# A nanobody against a DUF952 domain-containing protein

The target, from Paracholeplasma, has the sequence: MIIVNMPMALIDEQPLGISLLENNPFIHASTPELFHRVLPKLIDKTDLAIILIDETKLDSVVKYEDKNNNQLFYPHIYGPINRAAIVSIHPFVVKDGQWIPPERIASDFEF

The starting nanobody has the sequence: QVQLQESGGGLVQAGGSLRLSCAASGTISSLSVMGWYRQAPGKERELVASITRGGIAIYADSVKGRFTISRDNAKNTVYLQMNSLKPEDTAVYYCAVTLRSSNVWGPSTTYWGQGTQVTVSS

Folding the sequences together gives this model.
């Protein structure tokens, strides 16, 4: 399972993620294990969605890459996201400066 | 600027239904997200539901299966159908519109209505 964050306004795109690819060859994704590392970049943004993806169902190539040369390998989706790969879509909810994970997936995330 | 006018709140018994409406005036971009939030006394404002211009809806876990959000883009109006109401749904309900500038990565601004009271008696 991999995770994509994007503005809520983009989740109805056909194909999904086409706007994110206008300025980057891939869509940034994360994993439940690495998600805590991306939270600081997200916590002050409003109107975000969290998209859960079964990468085995993606038509686009996924590469695990260490772009920052720090031995952290993030999934990068080289192309749009086909709807069949989407497990679920959730709002990104923050209360009192803390991310509130969706109940369905709360146990999948490390603190 | 966007101005929002909510209507449809009121008093209802548990198990009942209400339909909220919110009409937006002003310029609404193609990247707009409309939604409903609620605030109970002593609690923080929380998301109830949001809907994209294309009609994809996202719900808070607490209302999923009971509430339905919809929008009419021609009228710039968002609706919240609330079924199987519970006393814990009692709150002031706020309409919200989030707009982005011409750039999908640009800043966003959220406009709020004045709120409409929903009271669910046992």
């Amino acid at each position: 399972m991999i995770i994509v964050n994007m503005p809520m306004a983009l989740i109805d795109e056909q194909p999904l993620g086409i706007s994110l690819l206008e300025n980057n060859p891939f869509i940034h994704a994360s994993t439940p294990e690495l998600f805590h590392r991306v939270l600081p970049k997200l916590i002050d943004k409003t109107d975000l969605a969290i998209i859960l993806i079964d990468e085995t169902k993606l038509d686009s190539v996924v590469k695990y890459e260490d772009k920052n040369n720090n031995q952290l390998f993030y999934p990068h989706i080289y192309g749009p996201i086909n709807r069949a790969a989407i497990v679920s879509i959730h709002p990104f909810v923050v209360k009192d400066g803390q991310w509130i994970p969706p109940e369905r997936i709360a146990s999948d995330f490390e603190f | 600027q966007v101005q929002l006018q909510e209507s449809g709140g009121g008093l209802v018994q548990a198990g009942g239904s209400l339909r909220l409406s919110c009409a937006a005036s002003g310029t609404i971009s193609s990247l707009s997200v409309m939604g409903w939030y609620r605030q109970a006394p002593g609690k923080e404002r929380e998301l109830v539901a949001s809907i994209t211009r294309g009609g994809i809806a996202i719900y808070a876990d607490s209302v999923k299966g009971r509430f339905t959000i919809s929008r009419d883009n021609a009228k710039n109006t968002v609706y919240l159908q609330m079924n199987s109401l519970k006393p814990e749904d009692t709150a002031v309900y706020y309409c919200a519109v989030t707009l982005r500038s011409s750039n999908v990565w640009g800043p966003s601004t959220t406009y709020w209505g004045q709120g409409t009271q929903v009271t669910v008696s046992s």

Residues are numbered sequentially along each chain, without an antibody numbering scheme. All structures and binding effects here are computed rather than measured, and they may be mistaken.

The site centres on a short target helix running from Met8 to Ile11, flanked by Pro7 and Asp12. Target Ile89, His90 and Pro91 extend the surface on a strand, and a nearby loop carries Lys45, Thr46 and Asp47. The nanobody meets this site with its three variable loops, CDR1 to CDR3, and part of its framework. Each variant is made from the best design so far, initially the starting sequence.

## CDR2 and CDR3 around the target helix

The first variant has aspartate in place of Thr52 in CDR2, and the predicted change in binding is a large decrease. Threonine rests against target Met8, Ile11 and Asp12 and hydrogen-bonds to Asp12. The variant has no reliable bound structure, but a carboxylate plausibly suits neither the acidic neighbour nor the nonpolar ones.

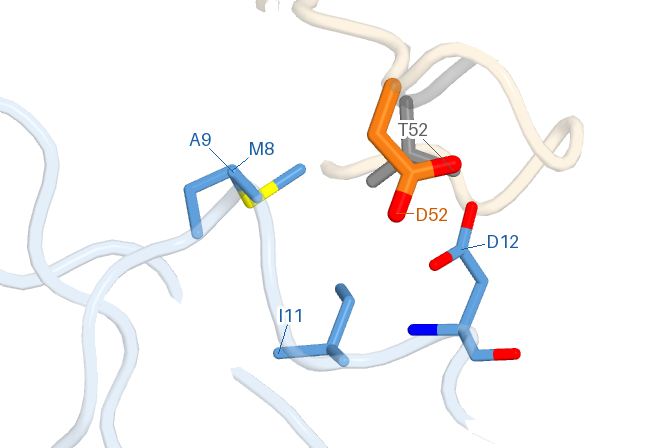
Aspartate (orange) in place of Thr52 (gray), overlaid on the earlier pose, with target Met8, Ile11 and Asp12 in blue. The close-ups each come from a single predicted structure, whose polar contacts are dashed; the text follows the consensus of the predictions, so the two can differ.

With asparagine in place of Trp105 in CDR3, computed affinity barely departs from that of the best design so far. Tryptophan lies against target Pro7 and Leu20, whereas asparagine makes no lasting contact. The starting design apparently does not depend on this packing.

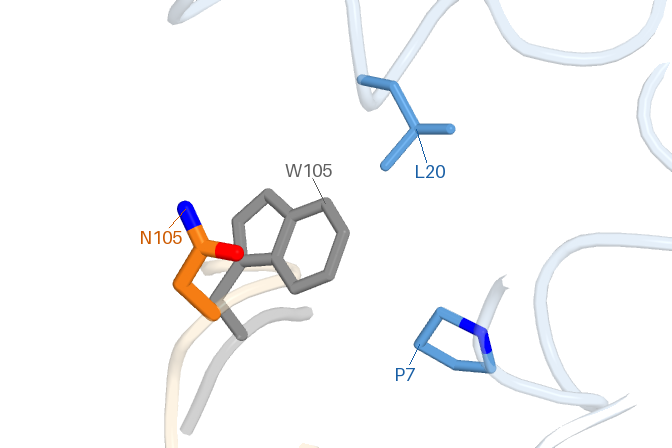
Asparagine in place of Trp105, with target Pro7 and Leu20.

With glycine in place of Ile58 in CDR2, predicted binding trails far behind the best design so far. Isoleucine reaches target Met8, Ile11, Ile89, His90 and Pro91, bridging helix and strand. Glycine yields no dependable pose, probably because it leaves this largely hydrophobic patch uncovered.

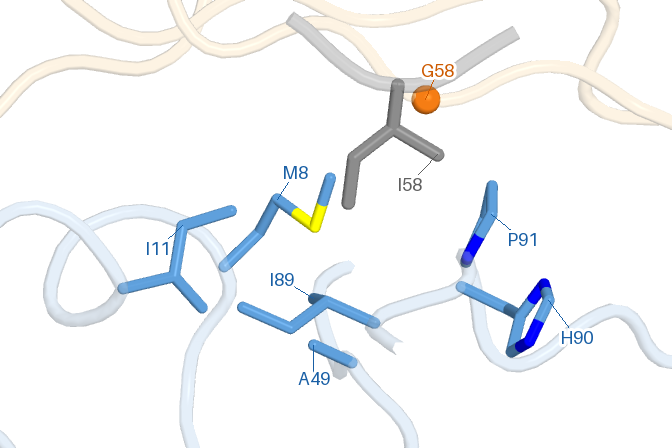
Glycine in place of Ile58, with target Met8, Ile11, Ile89, His90 and Pro91.

The binder carrying isoleucine in place of Arg100 in CDR3 shows a large loss of modelled affinity. Arginine lies along target Pro7 and forms a salt bridge with target Asp47. Isoleucine cannot supply that polar interaction, which may explain why no convincing complex emerges.

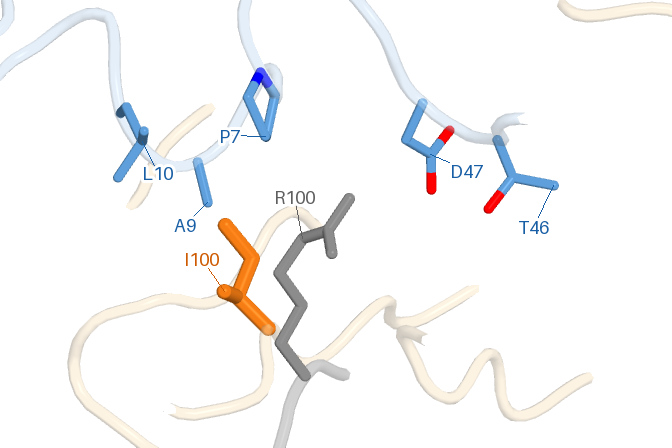
Isoleucine in place of Arg100, with target Pro7, Thr46 and Asp47.

Arginine in place of Thr52 puts predicted binding far below the best design so far. Although its charge complements target Asp12, the variant finds no reliable pose. The space threonine occupies against target Met8 and Ile11 seems unsuited to a long, charged side chain.

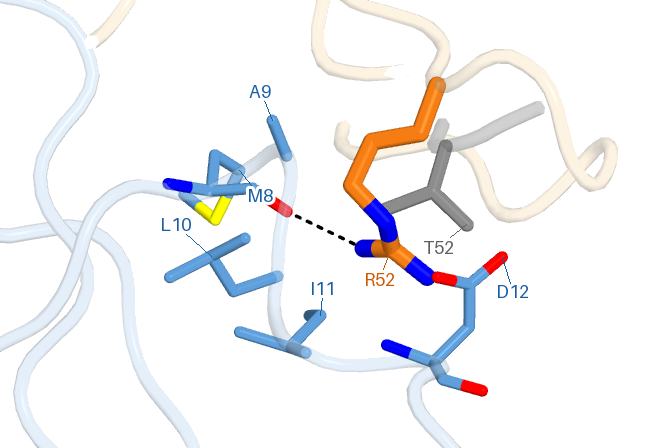
Arginine in place of Thr52, with target Met8, Ile11 and Asp12.

The next variant combines isoleucine in place of Val104 with asparagine in place of Trp105, and predicted binding is essentially unchanged. Isoleucine keeps valine's contact with target Leu10 and adds Leu20, while asparagine gives up the tryptophan's packing and only grazes target Asn23. Since the asparagine alone is also neutral, the extra methylene at 104 appears to add little.

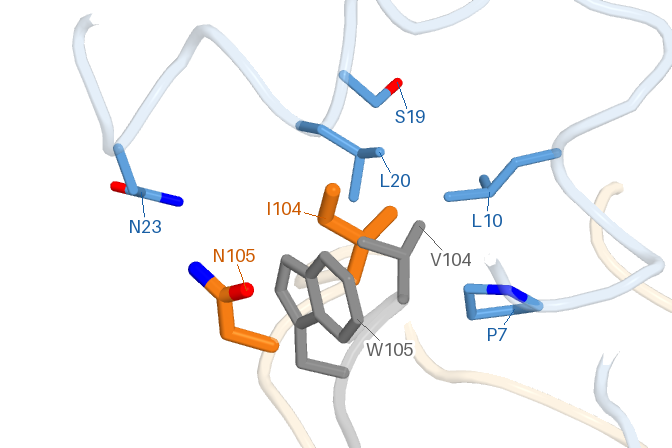
Isoleucine in place of Val104 and asparagine in place of Trp105, with target Pro7, Leu10, Leu20 and Asn23.

Serine in place of Ile58 brings a steep decline in computed affinity. As with glycine, no trustworthy pose remains. A small polar group is presumably a poor substitute for the hydrocarbon spanning target Met8, Ile11 and Pro91.

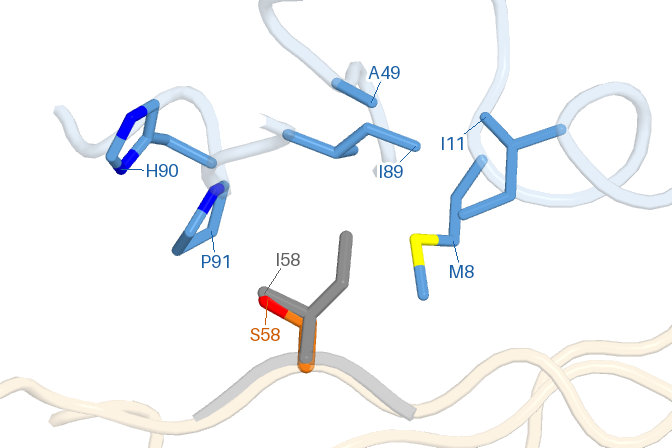
Serine in place of Ile58, overlaid on the earlier pose, with target Met8, Ile11, Ile89 and Pro91.

## The polar borders of the site

With threonine in place of Val33 in CDR1 and arginine in place of Gly54 in CDR2, predicted binding surpasses that of the best design so far. Threonine, similar in shape to valine, keeps the packing on target Met8 and Ala9 and adds a hydrogen bond to target Asp47. Arginine retains glycine's backbone hydrogen bond to target Asp12, lies against Asp12 and Gln14, and hydrogen-bonds to Gln14. Meanwhile, binder Arg100 trades its salt bridge for a hydrogen bond to the backbone of target Thr46. This variant cannot divide the credit between the two mutations, and both are carried forward.

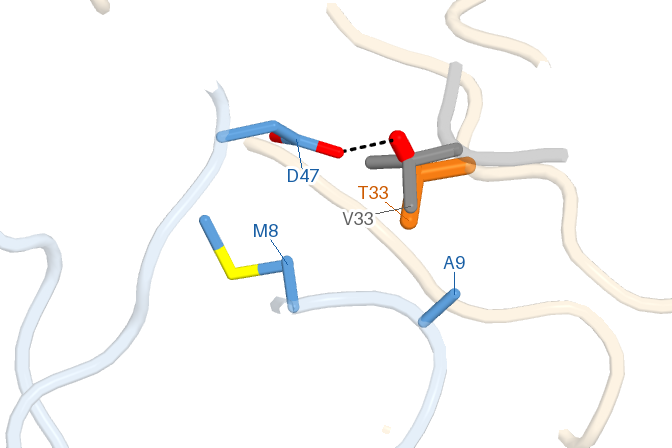
Threonine in place of Val33, with target Met8, Ala9 and Asp47.

The binder with serine in place of Trp105 shows a loss of predicted affinity. Tryptophan now covers target Met6, Pro7, Leu20 and Lys45, and serine holds none of them. Binder Arg100 and Ser108 also lose their hydrogen bonds to target Thr46. Asparagine was tolerated earlier, so the difference may lie in the substitute or in the tryptophan's broader contact in this design.

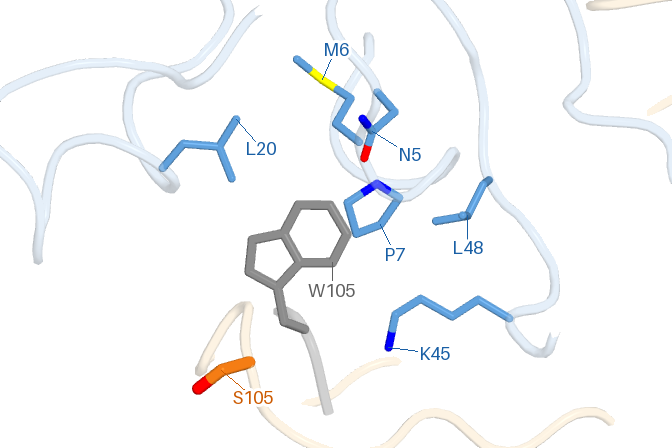
Serine in place of Trp105, with target Met6, Pro7, Leu20 and Lys45.

Threonine in place of Arg54 places modelled binding below the best design so far. It still touches and hydrogen-bonds to target Asp12, but the contacts with target Gln14 disappear. Arginine's reach, and perhaps its positive charge beside Asp12, therefore seem to contribute.

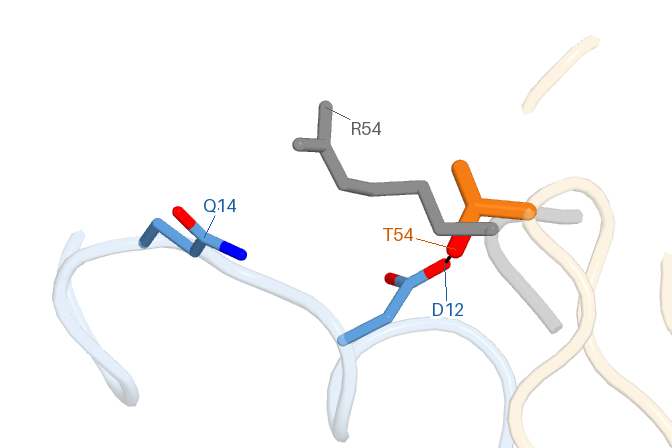
Threonine in place of Arg54, with target Asp12 and Gln14.

For glutamate in place of Ser50 in CDR2, together with asparagine in place of Ser108 in CDR3, the predicted change in binding is a decrease. Ser50 touches target Met8, whereas glutamate brings a negative charge close to target Asp47. Ser108 hydrogen-bonds to target Thr46, whereas asparagine merely brushes Ala9. Binder Thr33 also loses its contacts with target Ala9 and Asp47. Charge repulsion is a plausible cause, though neither mutation is tested alone.

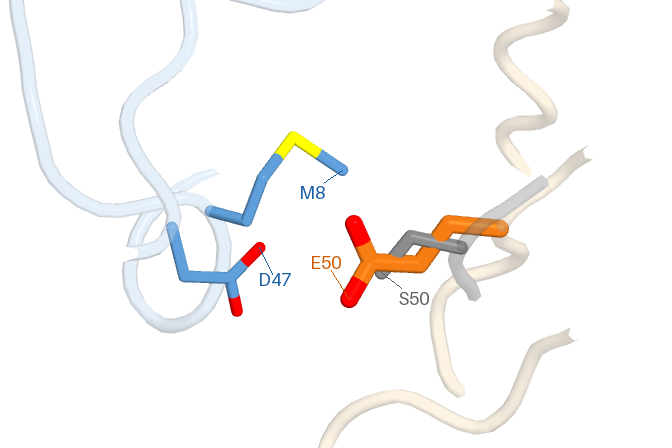
Glutamate in place of Ser50, with target Met8 and Asp47.

## CDR2 between helix and strand

Histidine in place of Thr52 gives a sharp decline in computed affinity. The ring can form hydrogen bonds, yet no reliable complex results. Taken with aspartate and arginine, this suggests that the spot beside target Ile11 and Asp12 calls for something compact and uncharged.

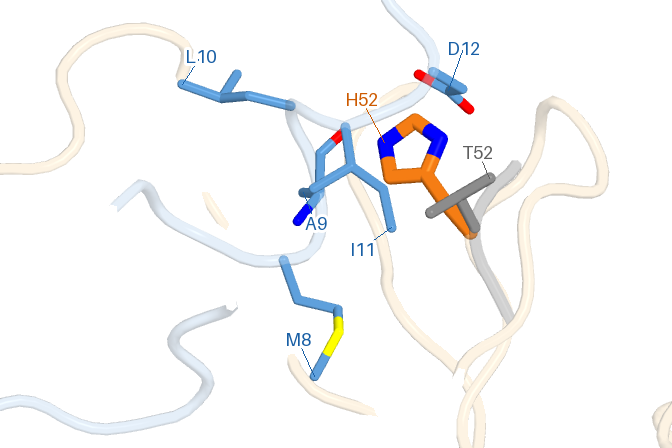
Histidine in place of Thr52, overlaid on the earlier pose, with target Met8, Ile11 and Asp12.

With leucine in place of Ile58, predicted binding exceeds that of the best design so far. In the preceding design, isoleucine touches target Met8, Ile89 and Pro91. Leucine keeps these and regains Ile11 and His90. The two side chains are the same size, so branching farther from the backbone probably fits this patch better. Leu58 is carried forward.

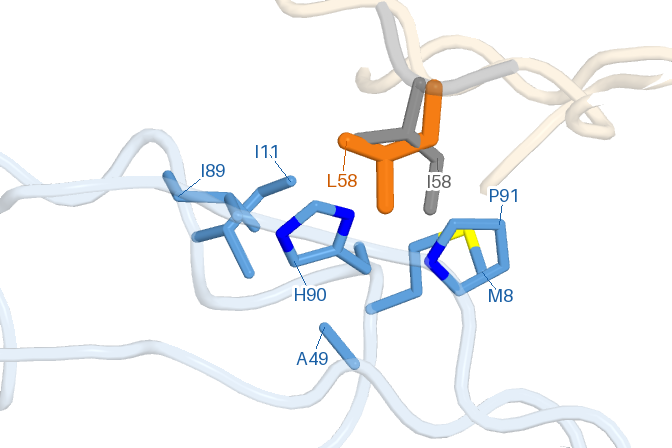
Leucine in place of Ile58, with target Met8, Ile11, Ile89, His90 and Pro91.

## CDR3 beside the Thr46 and Asp47 loop

The binder carrying tryptophan in place of Arg100 shows a severe loss of predicted affinity. Arginine here rests on target Pro7 and hydrogen-bonds to the backbone of Thr46. Tryptophan gives no dependable pose, suggesting that a rigid, uncharged ring cannot replace a flexible chain with a charged tip.

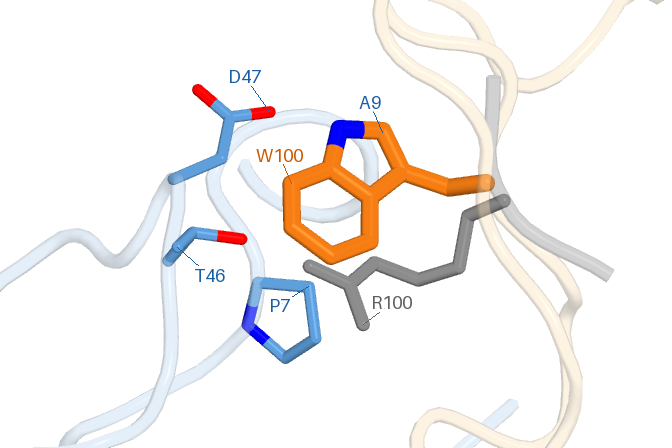
Tryptophan in place of Arg100, overlaid on the earlier pose, with target Pro7, Thr46 and Asp47.

Lysine in place of Arg100 also puts modelled binding below the best design so far, though less drastically. It preserves the packing on target Pro7 but loses the hydrogen bond to Thr46, and binder Leu58 slips off target Ile11. A long, positive side chain seems enough to hold the pose, while arginine's guanidinium group probably makes the better polar contacts.

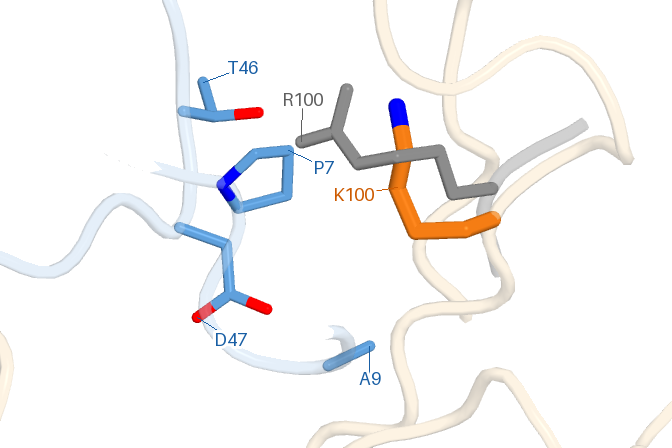
Lysine in place of Arg100, with target Pro7, Thr46 and Asp47.

For glutamine in place of Leu99, the predicted change in binding is an increase. Neither residue makes a stable contact with the target. Neighbouring Arg100 regains its salt bridge with target Asp47, while binder Thr33 loses its hydrogen bond to that residue and Ser50 leaves target Met8. An indirect effect on the loop is possible, but the contacts do not settle the cause. Gln99 is carried forward.

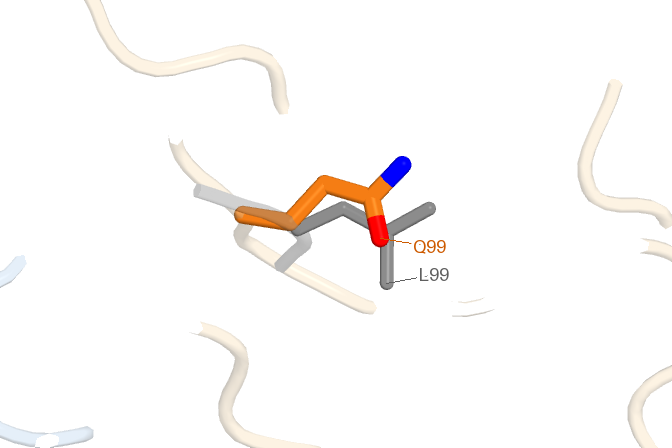
Glutamine in place of Leu99, with no target residue near enough to be drawn.

Serine in place of Thr98 brings a decline in computed affinity. Threonine sits against target Asp47, which serine scarcely reaches. The missing methyl group probably helps fill this space or steady the loop.

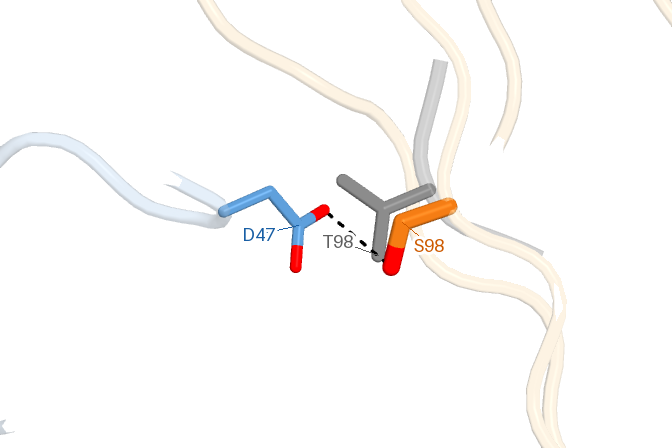
Serine in place of Thr98, with target Asp47.

## The interface as a whole

The best design overall carries Thr33, Arg54, Leu58 and Gln99. It is predicted to bind far better than the starting nanobody, and its interface is modelled with confidence.

Its sequence is: QVQLQESGGGLVQAGGSLRLSCAASGTISSLSTMGWYRQAPGKERELVASITRRGIALYADSVKGRFTISRDNAKNTVYLQMNSLKPEDTAVYYCAVTQRSSNVWGPSTTYWGQGTQVTVSS

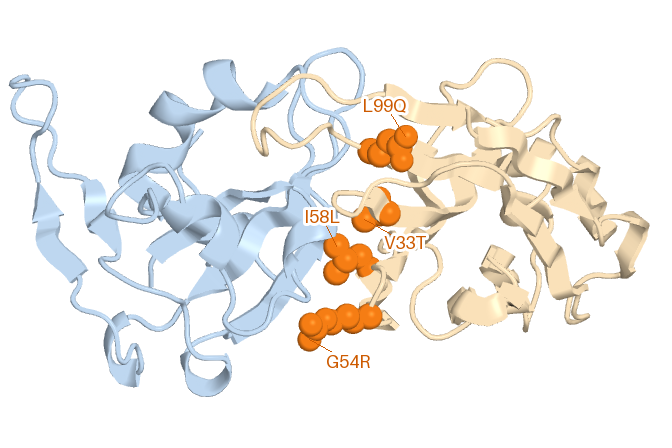
The final complex, with the target pale blue, the binder pale orange and the mutated side chains as orange spheres.

The predictions favor an interface carried by three binder positions. Position 58 needs a substantial aliphatic side chain, preferably leucine, across target Met8, Ile11, Ile89, His90 and Pro91. Position 52 needs compact, neutral threonine beside target Ile11 and Asp12. Position 100 needs arginine, lying along target Pro7 and reaching the Thr46 and Asp47 loop.

Around these, the predictions favor arginine at 54 to reach target Gln14, threonine at 98 against Asp47, and glutamine at 99. Threonine at 33 is compatible, though its own contribution is unresolved. Position 104 appears to accept valine or isoleucine, and tryptophan is the safer choice at 105. They disfavor small residues at 58, charged or bulky ones at 52, hydrophobic replacements at 100 and, more tentatively, added negative charge near target Asp12 or Asp47.